Researcher: The target is a Post-SET domain-containing protein from Actinomycetota: MSERERRIGLNEAVFREVNEHVESLSQGTDALSIVCECGELSCTERLFVSPAKYEAVRAHAALFLVAPGHVAADVEDVVERSDGFEIVRKHEGEAQQIAEETDPRR

The starting nanobody, numbered sequentially, is: QVQLVETGGGLVQAGGSLRLSCATSGFRVRYSLVGWYRQAPGKERELVASIDQFGDIKYADSVKGRFTISRDNAKNTISLEMNSLKPDDTAVYYCNIWIPRGIRLNNWGQGTQVTVSS

Predicted structure:
């Protein structure tokens, strides 16, 4: 596993953890204001995602929510494009393993 | 609500040891930059030791070789083992969690007083 792949995965896990905290504070809103889960430390993008869509993504450890175009194509694929965000899936292997080991729901 | 509670401070003679503990709730410390800071009267708060999300550790020059920072992910705690204490180590010690991108989930706690007598 490359150091780049490890650092991307750990940064994504940090921002997924932040979003879990944000979601836990939500109180019946139609949309969550969450941070982009890409691995870029300078990213300032906010995403607006329904609670139902957010939960669907969190049900799978290898799925992450990113701002449009923020996919790291060497470690993940875009599996859904929506207005204002994309859902990415980590490639099988080491990238997926990091996502599973850091899963906030397990 | 993210909360941090520092414990383990006290009065100790020079050359002595103390172990500080930081209990955290509301956020998992494994994937953040965690650190111990200290502030002596009339001085600015300074970084003492930190561990980042990759596990890289940094120490202030004044404490290298004497202090050890650790993180227990299962207990969600951060510790600072302080050995060979000097009067210059006298300060209020604080822990904190920092999230990249300037994201802030918590405020500073009350800290724990460490007093080293000569």
């Amino acid at each position: 596993m490359s150091e780049r792949e490890r650092r991307i995965g750990l940064n994504e896990a940090v921002f997924r953890e932040v979003n879990e905290h944000v979601e836990s504070l939500s109180q019946g809103t139609d949309a969550l204001s969450i941070v982009c889960e890409c691995g870029e430390l300078s990213c300032t993008e906010r995403l607006f995602v329904s609670p139902a869509k957010y939960e669907a993504v969190r049900a799978h450890a290898a799925l992450f929510l990113v701002a449009p175009g923020h996919v790291a194509a060497d470690v993940e694929d875009v599996v859904e494009r929506s207005d204002g965000f994309e859902i990415v899936r980590k490639h099988e292997g080491e990238a997926q393993q990091i996502a599973e080991e850091t899963d906030p729901r397990r | 609500q993210v909360q941090l509670v520092e414990t383990g401070g006290g009065l100790v003679q020079a050359g002595g040891s103390l172990r500080l503990s930081c209990a955290t709730s509301g956020f998992r410390v494994r994937y953040s930059l965690v650190g111990w800071y200290r502030q002596a009267p009339g001085k600015e708060r300074e970084l003492v030791a930190s561990i980042d999300q990759f596990g890289d550790i940094k120490y202030a020059d004044s404490v290298k070789g004497r202090f050890t920072i650790s993180r227990d992910n299962a207990k969600n705690t951060i510790s600072l083992e302080m050995n060979s204490l000097k009067p210059d180590d006298t300060a209020v010690y604080y822990c904190n969690i920092w999230i990249p991108r300037g994201i802030r989930l918590n405020n500073w706690g009350q800290g724990t007083q460490v007093t080293v007598s000569s």

Modeller: Every structure and outcome here is computed, not measured.

Researcher: The first round is R28F, in the binder's CDR1. Arg28 forms a salt bridge with target Glu17, touches Pro104 and hydrogen-bonds to the Thr102 backbone. What happens?

Modeller: It ranks far worse than the start. Phe28 touches only target Glu17, probably because its ring cannot replace arginine's charge and hydrogen bonding.

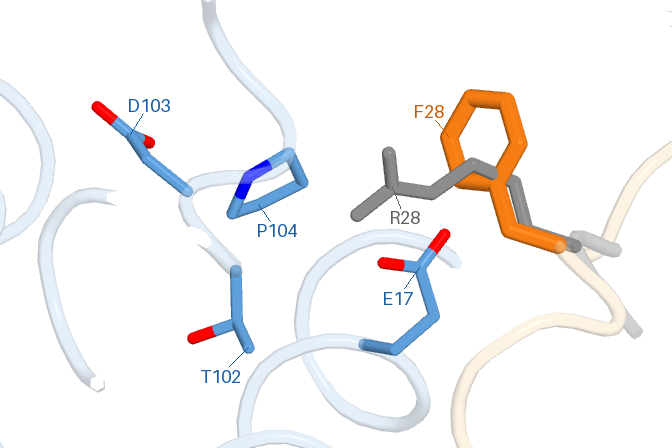
R28F, old side chain gray and new orange, with target Glu17, Thr102 and Pro104 in blue. Each close-up shows one of several predicted models, with close polar atoms joined by dashes; the text counts only contacts that most of the models share.

Researcher: And Y31V/F54Y/R104E? In CDR1, Tyr31 touches target Val14 and Thr102. In CDR2, Phe54 lies against target Arg7, Leu10 and Asn11, its backbone bonding to Arg6. CDR3's Arg104 has no lasting contact.

Modeller: This is expected to be a stronger binder and becomes the best design so far. Val31 meets target Ala13, Glu17 and Thr102, while Tyr54 adds a hydrogen bond to Asn11. Either may help, but this round cannot separate the changes.

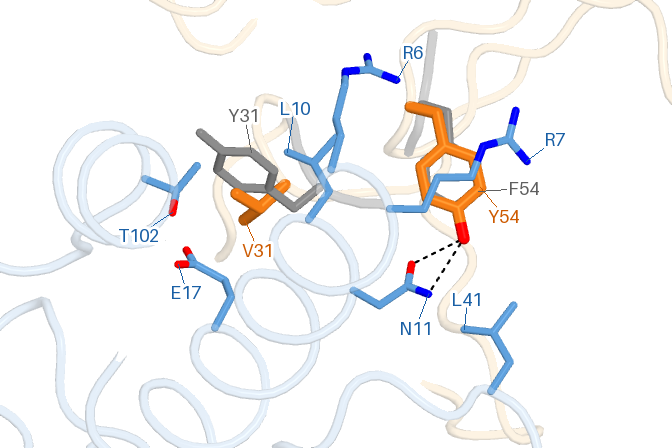
F54Y and Y31V with target Arg7, Asn11, Glu17 and Thr102.

Researcher: Building on that, what about L105S? CDR3's Leu105 only grazes target His21.

Modeller: It is predicted to be very harmful. Ser105 makes no steady contact, and neighbouring binder residues lose contacts with target Leu41 and Phe15, so leucine may support the loop's shape.

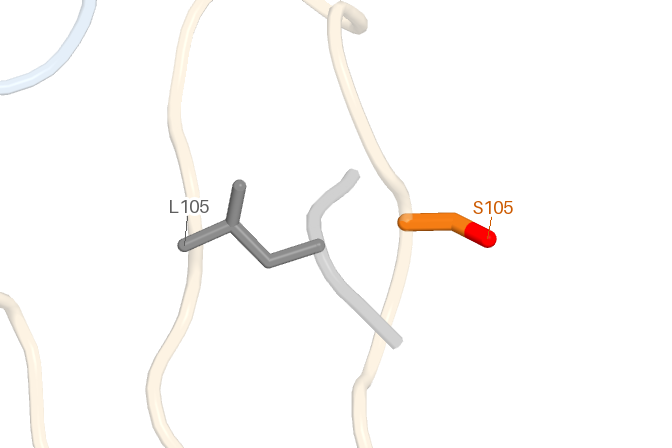
L105S, with the old binder laid onto the new pose.

Researcher: P100E replaces a CDR3 proline resting against target Phe15 and Leu41.

Modeller: That is expected to enhance affinity, so it joins Y31V/F54Y/R104E in the best design so far. Glu100 touches only target Leu41 and forms no salt bridge, leaving the gain unexplained by contacts.

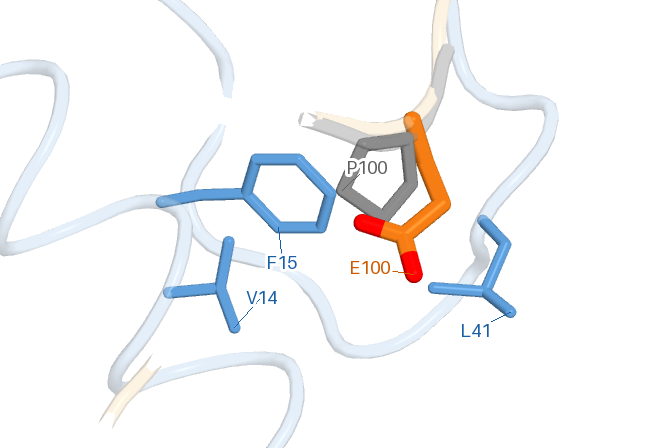
P100E with target Val14, Phe15 and Leu41.

Researcher: How does F27Y/Q53F/I103V compare with that? CDR1's Phe27 touches target Glu17 and Val18, CDR2's Gln53 bonds to target Asn11 and touches Val14, and CDR3's Ile103 covers target Phe15 and Val18.

Modeller: It ranks far worse. The binder cannot be placed reliably, so contacts offer no explanation.

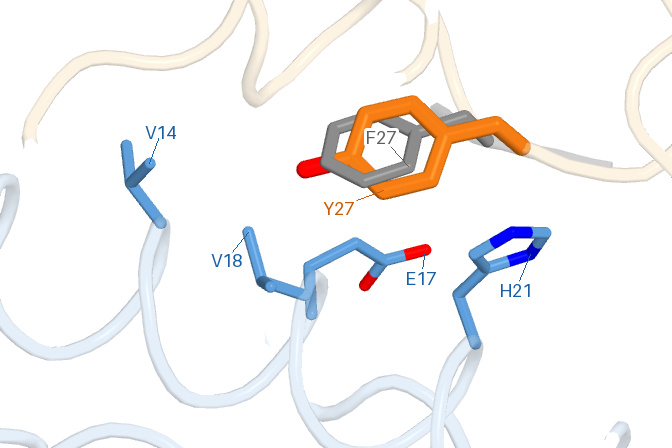
F27Y with target Glu17, Val18 and His21.

Researcher: Take R28K/R101L/I103Y. Arg28 pairs with target Glu17, and Ile103 covers target Phe15 and Val18. CDR3's Arg101 touches target Phe15 and Cys43 and hydrogen-bonds to the backbone of Cys36, Cys38, Glu40 and Cys43.

Modeller: A much weaker binder is expected. Lys28 bonds only to the target's Asp103 backbone, Leu101 brushes target Val14 and Leu41, and Tyr103 keeps only target Val18. Losing both arginine networks is a plausible cause.

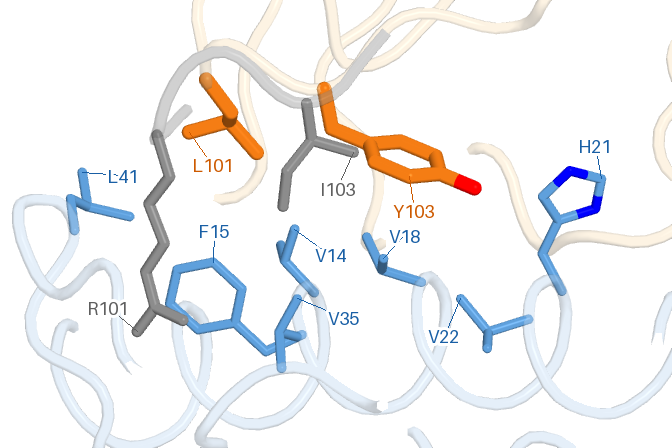
R101L and I103Y with target Val14, Phe15, Val18 and Leu41.

Researcher: What of E100M, where Glu100 leans on target Leu41?

Modeller: It ranks worse, although Met100 keeps that contact. Glutamate outranks both methionine and proline, perhaps because this spot suits a charged side chain.

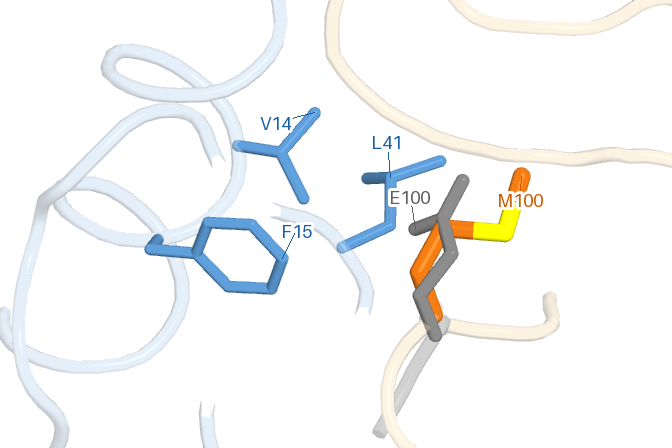
E100M with target Val14, Phe15 and Leu41.

Researcher: And R28I/V31H/I99S? Arg28 holds target Glu17, Val31 meets target Ala13, Glu17 and Thr102, and CDR3's Ile99 touches target Val14.

Modeller: The combination is expected to reduce affinity sharply. No dependable binding arrangement emerges. Losing Arg28 probably contributes, given the first round.

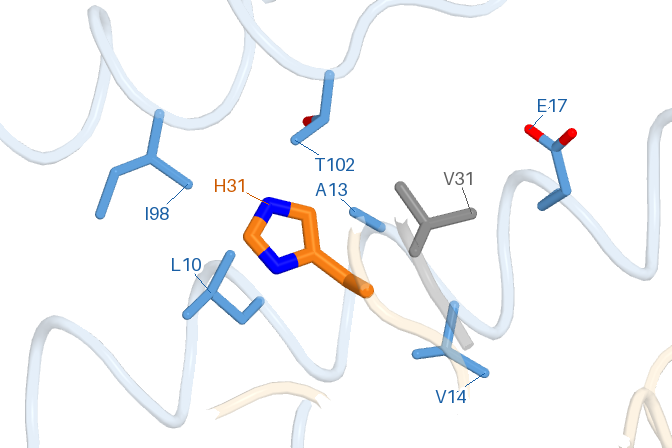
V31H laid onto the earlier design's pose, with target Ala13, Glu17 and Thr102.

Researcher: Consider Q53F/E100P/E104V. Gln53 contacts target Asn11 and Val14, Glu100 touches target Leu41, and binder Glu104 has no steady partner.

Modeller: It is predicted to be harmful. Phe53 keeps target Val14 but loses the Asn11 hydrogen bond, Pro100 regains target Phe15, and Val104 stays unengaged. The lost bond, the returning proline or both may be responsible.

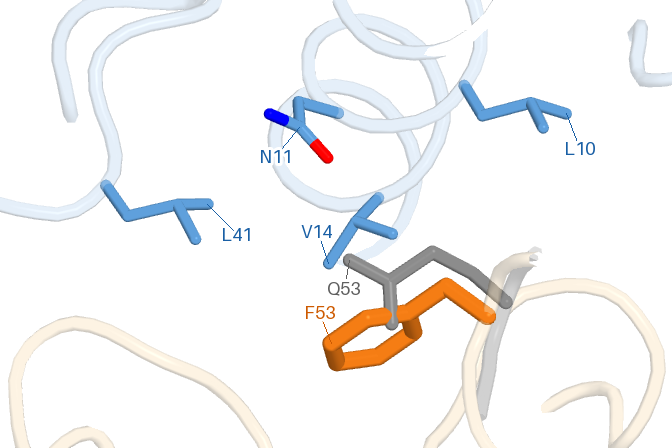
Q53F with target Leu10, Asn11 and Val14.

Researcher: V31Y restores tyrosine where valine sits among target Ala13, Glu17 and Thr102.

Modeller: That ranks far worse. Tyr31 trades target Ala13 for Val14, suggesting that compact valine fits this part of the helix better. It also suggests Y31V contributed to the second round's gain.

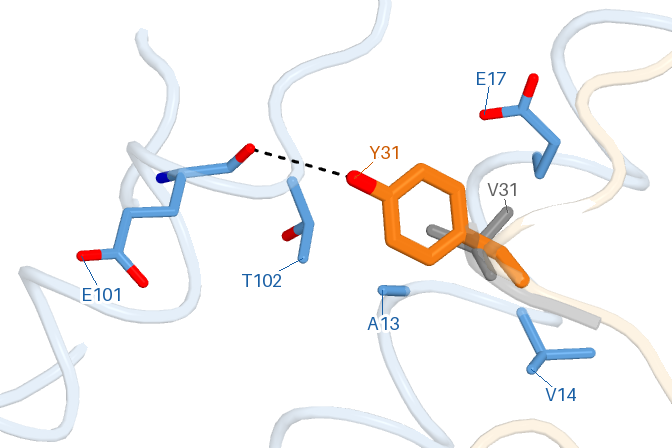
V31Y with target Ala13, Val14, Glu17 and Thr102.

Researcher: How about F27R/R28H/V31F? These CDR1 residues all touch target Glu17 and between them reach Ala13, Val18, Thr102 and Pro104.

Modeller: It is expected to be a far weaker binder. Arg27 pairs with target Glu20, His28 skims target Glu17 and His21, and Phe31 keeps only target Thr102. The new salt bridge apparently cannot replace the grip around Glu17.

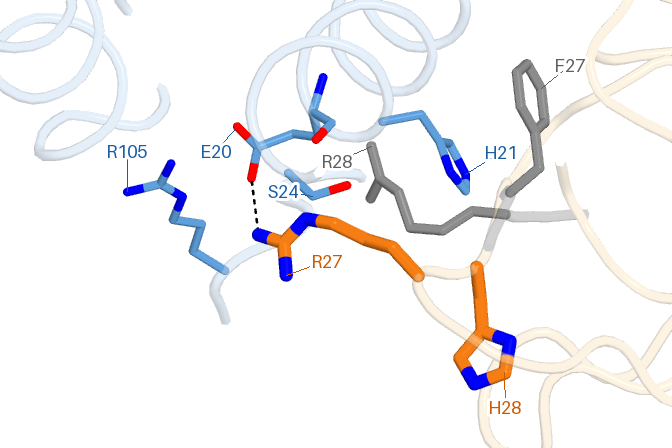
R28H and F27R, the old binder laid onto the new pose, with target Glu20 and His21.

Researcher: And R101W alone? Arg101 bonds to the target's loop backbone between Cys36 and Cys43.

Modeller: A large reduction in affinity is expected. Trp101 rests on target Val14 and Leu41 without those bonds. Arginine can donate hydrogen bonds to several carbonyls at once, which an indole probably cannot mimic.

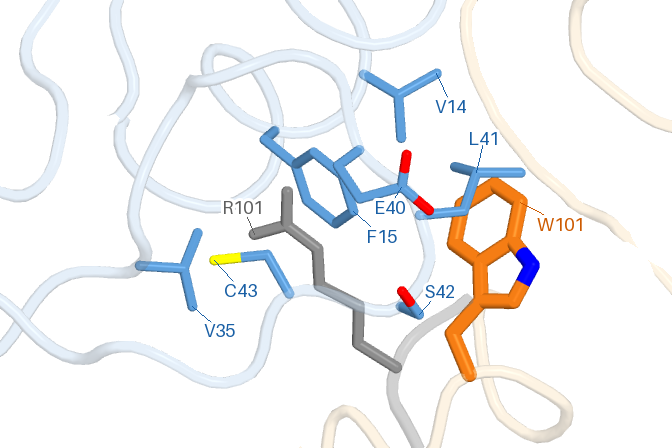
R101W with target Val14, Phe15, Leu41 and Cys43.

Researcher: What does L33I/I99V/E100P do? CDR1's Leu33 has no stable contact, Ile99 touches target Val14, and Glu100 touches target Leu41.

Modeller: It is predicted to be harmless, ranking about level, and is not carried forward. Ile33 stays unengaged, Val99 adds target Val18, and Pro100 adds target Phe15. The accompanying changes may offset proline's earlier disadvantage.

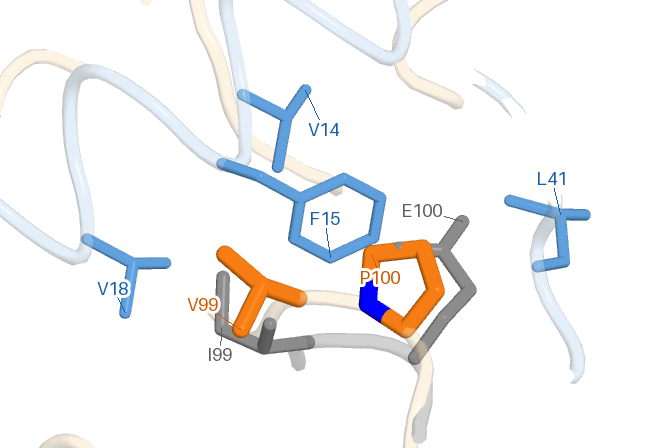
E100P and I99V with target Val14, Phe15, Val18 and Leu41.

Researcher: Next is R30Y/Y54H/I103V. CDR1's Arg30 brushes target Leu10 and Thr102, Tyr54 engages target Arg6, Arg7, Leu10 and Asn11, and Ile103 covers target Phe15 and Val18.

Modeller: It ranks much worse. Tyr30 touches target Thr102, His54 loses the backbone bond to target Arg6, and Val103 loses target Phe15. The smaller residues at 54 and 103 may cover the helix less well, though neither is isolated.

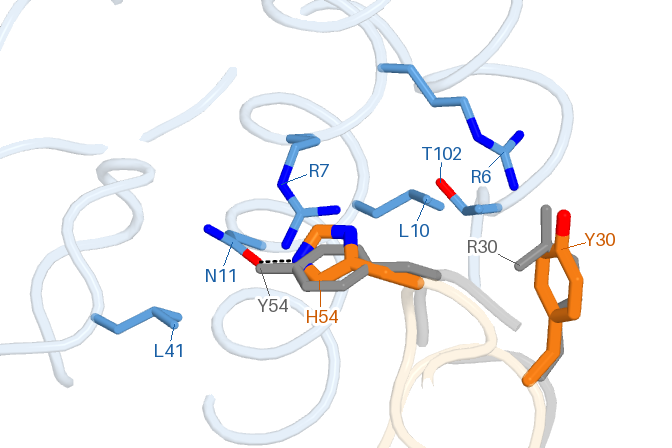
Y54H and R30Y with target Arg6, Leu10, Asn11 and Thr102.

Researcher: F27E replaces the ring lying against target Glu17 and Val18.

Modeller: That is predicted to be very harmful, and no trustworthy pose results. Plausibly, it removes hydrophobic cover while putting a negative charge beside target Glu17.

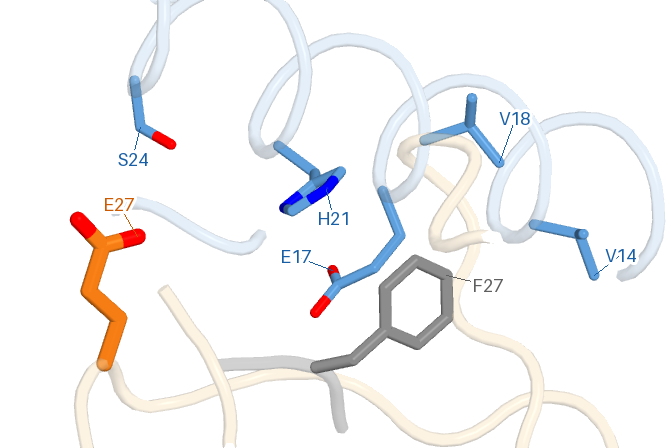
F27E laid onto the earlier design's pose, with target Glu17, Val18 and His21.

Researcher: And V31Y/E100P/I103L? Val31 meets target Ala13, Glu17 and Thr102, Glu100 target Leu41, and Ile103 target Phe15 and Val18.

Modeller: This is expected to be a much weaker binder. Tyr31 touches target Leu10 and Thr102, Pro100 adds target Phe15, and Leu103 swaps target Val18 for Val35. Tyrosine may account for much of the drop, as it ranks poorly alone.

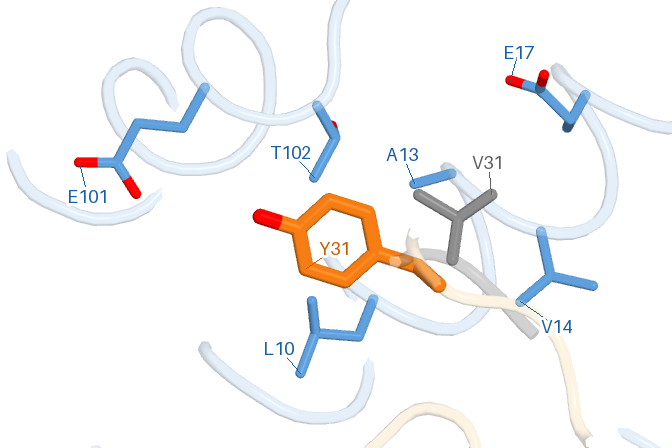
V31Y with target Leu10, Ala13, Glu17 and Thr102.

Researcher: V31F/I99V/E100P alters that same valine, plus the residues touching target Val14 and Leu41.

Modeller: It ranks worse. Phe31 loses target Ala13, while Val99 and Pro100 add target Val18 and Phe15. Since I99V/E100P is tolerated alongside L33I, the bulky ring is the likelier cause.

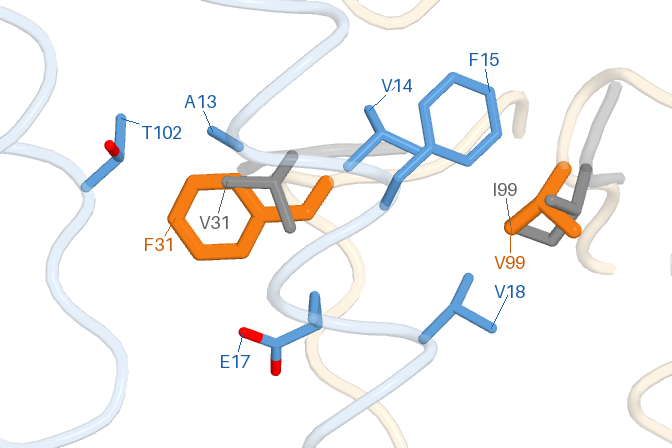
V31F and I99V with target Ala13, Val14, Glu17 and Val18.

Researcher: What about F27I/V31N/R101Y? Phe27 and Val31 both touch target Glu17, and Arg101 bonds to the target's cysteine-rich loop.

Modeller: It is expected to reduce affinity. The pose shifts: Ile27 loses target Val18, Asn31 bonds to target Glu17 and Thr102, and Tyr101 lies on target Val14 and Leu41. The loop bonds and binder Arg28's salt bridge disappear, probably outweighing the new bonds.

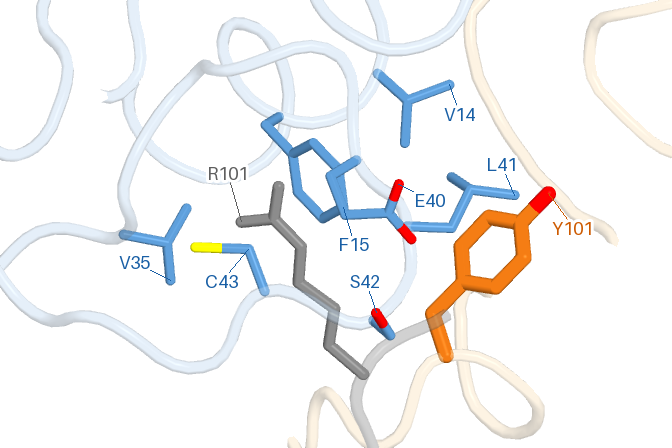
R101Y with target Val14, Phe15, Leu41 and Cys43.

Researcher: And Y54E? Tyr54 lies along target Arg7, Leu10 and Asn11, bonding to Asn11 and, through its backbone, Arg6.

Modeller: It ranks far worse. Glu54 keeps only target Leu10. Binder Gln53 also loses its bond to target Asn11, and binder Asp56 its salt bridge to target Arg7, so the ring may seat the whole of CDR2.

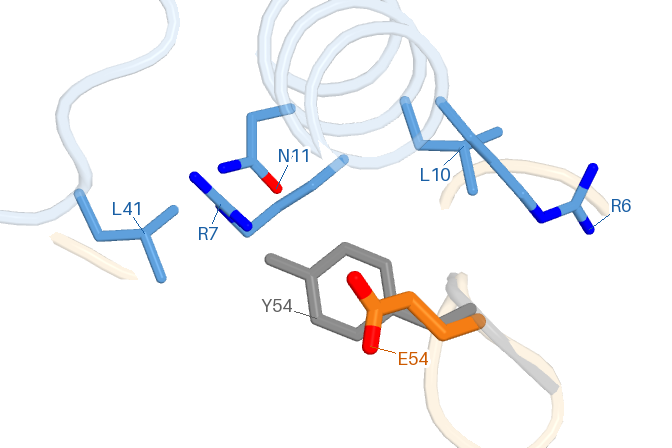
Y54E with target Arg6, Arg7, Leu10 and Asn11.

Researcher: Which design is best overall?

Modeller: The one carrying Y31V/F54Y/P100E/R104E, which ranks far better than the start and has a confidently predicted interface: QVQLVETGGGLVQAGGSLRLSCATSGFRVRVSLVGWYRQAPGKERELVASIDQYGDIKYADSVKGRFTISRDNAKNTISLEMNSLKPDDTAVYYCNIWIERGIELNNWGQGTQVTVSS

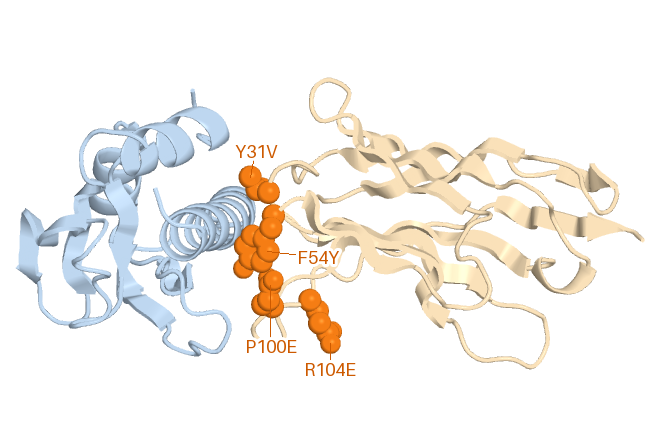
The final complex, target pale blue and binder pale orange, with side chains that differ from the start as orange spheres.

Researcher: What does this target want from a binder?

Modeller: The predictions favor arginine at binder position 28, for target Glu17 and the Thr102 backbone, and at 101, for the backbone of the cysteine-rich loop. Along the target's helix, they favor hydrophobic binder residues Phe27 and Ile103, compact Val31, and an aromatic Tyr54 that joins Gln53 in bonding to target Asn11. The evidence for Gln53 and Ile103 comes only from combined changes. In CDR3, they also prefer Glu100 and Leu105, for reasons direct contacts do not settle. They disfavor replacing either arginine, rings at 31, glutamate at 27 or 54, and serine at 105.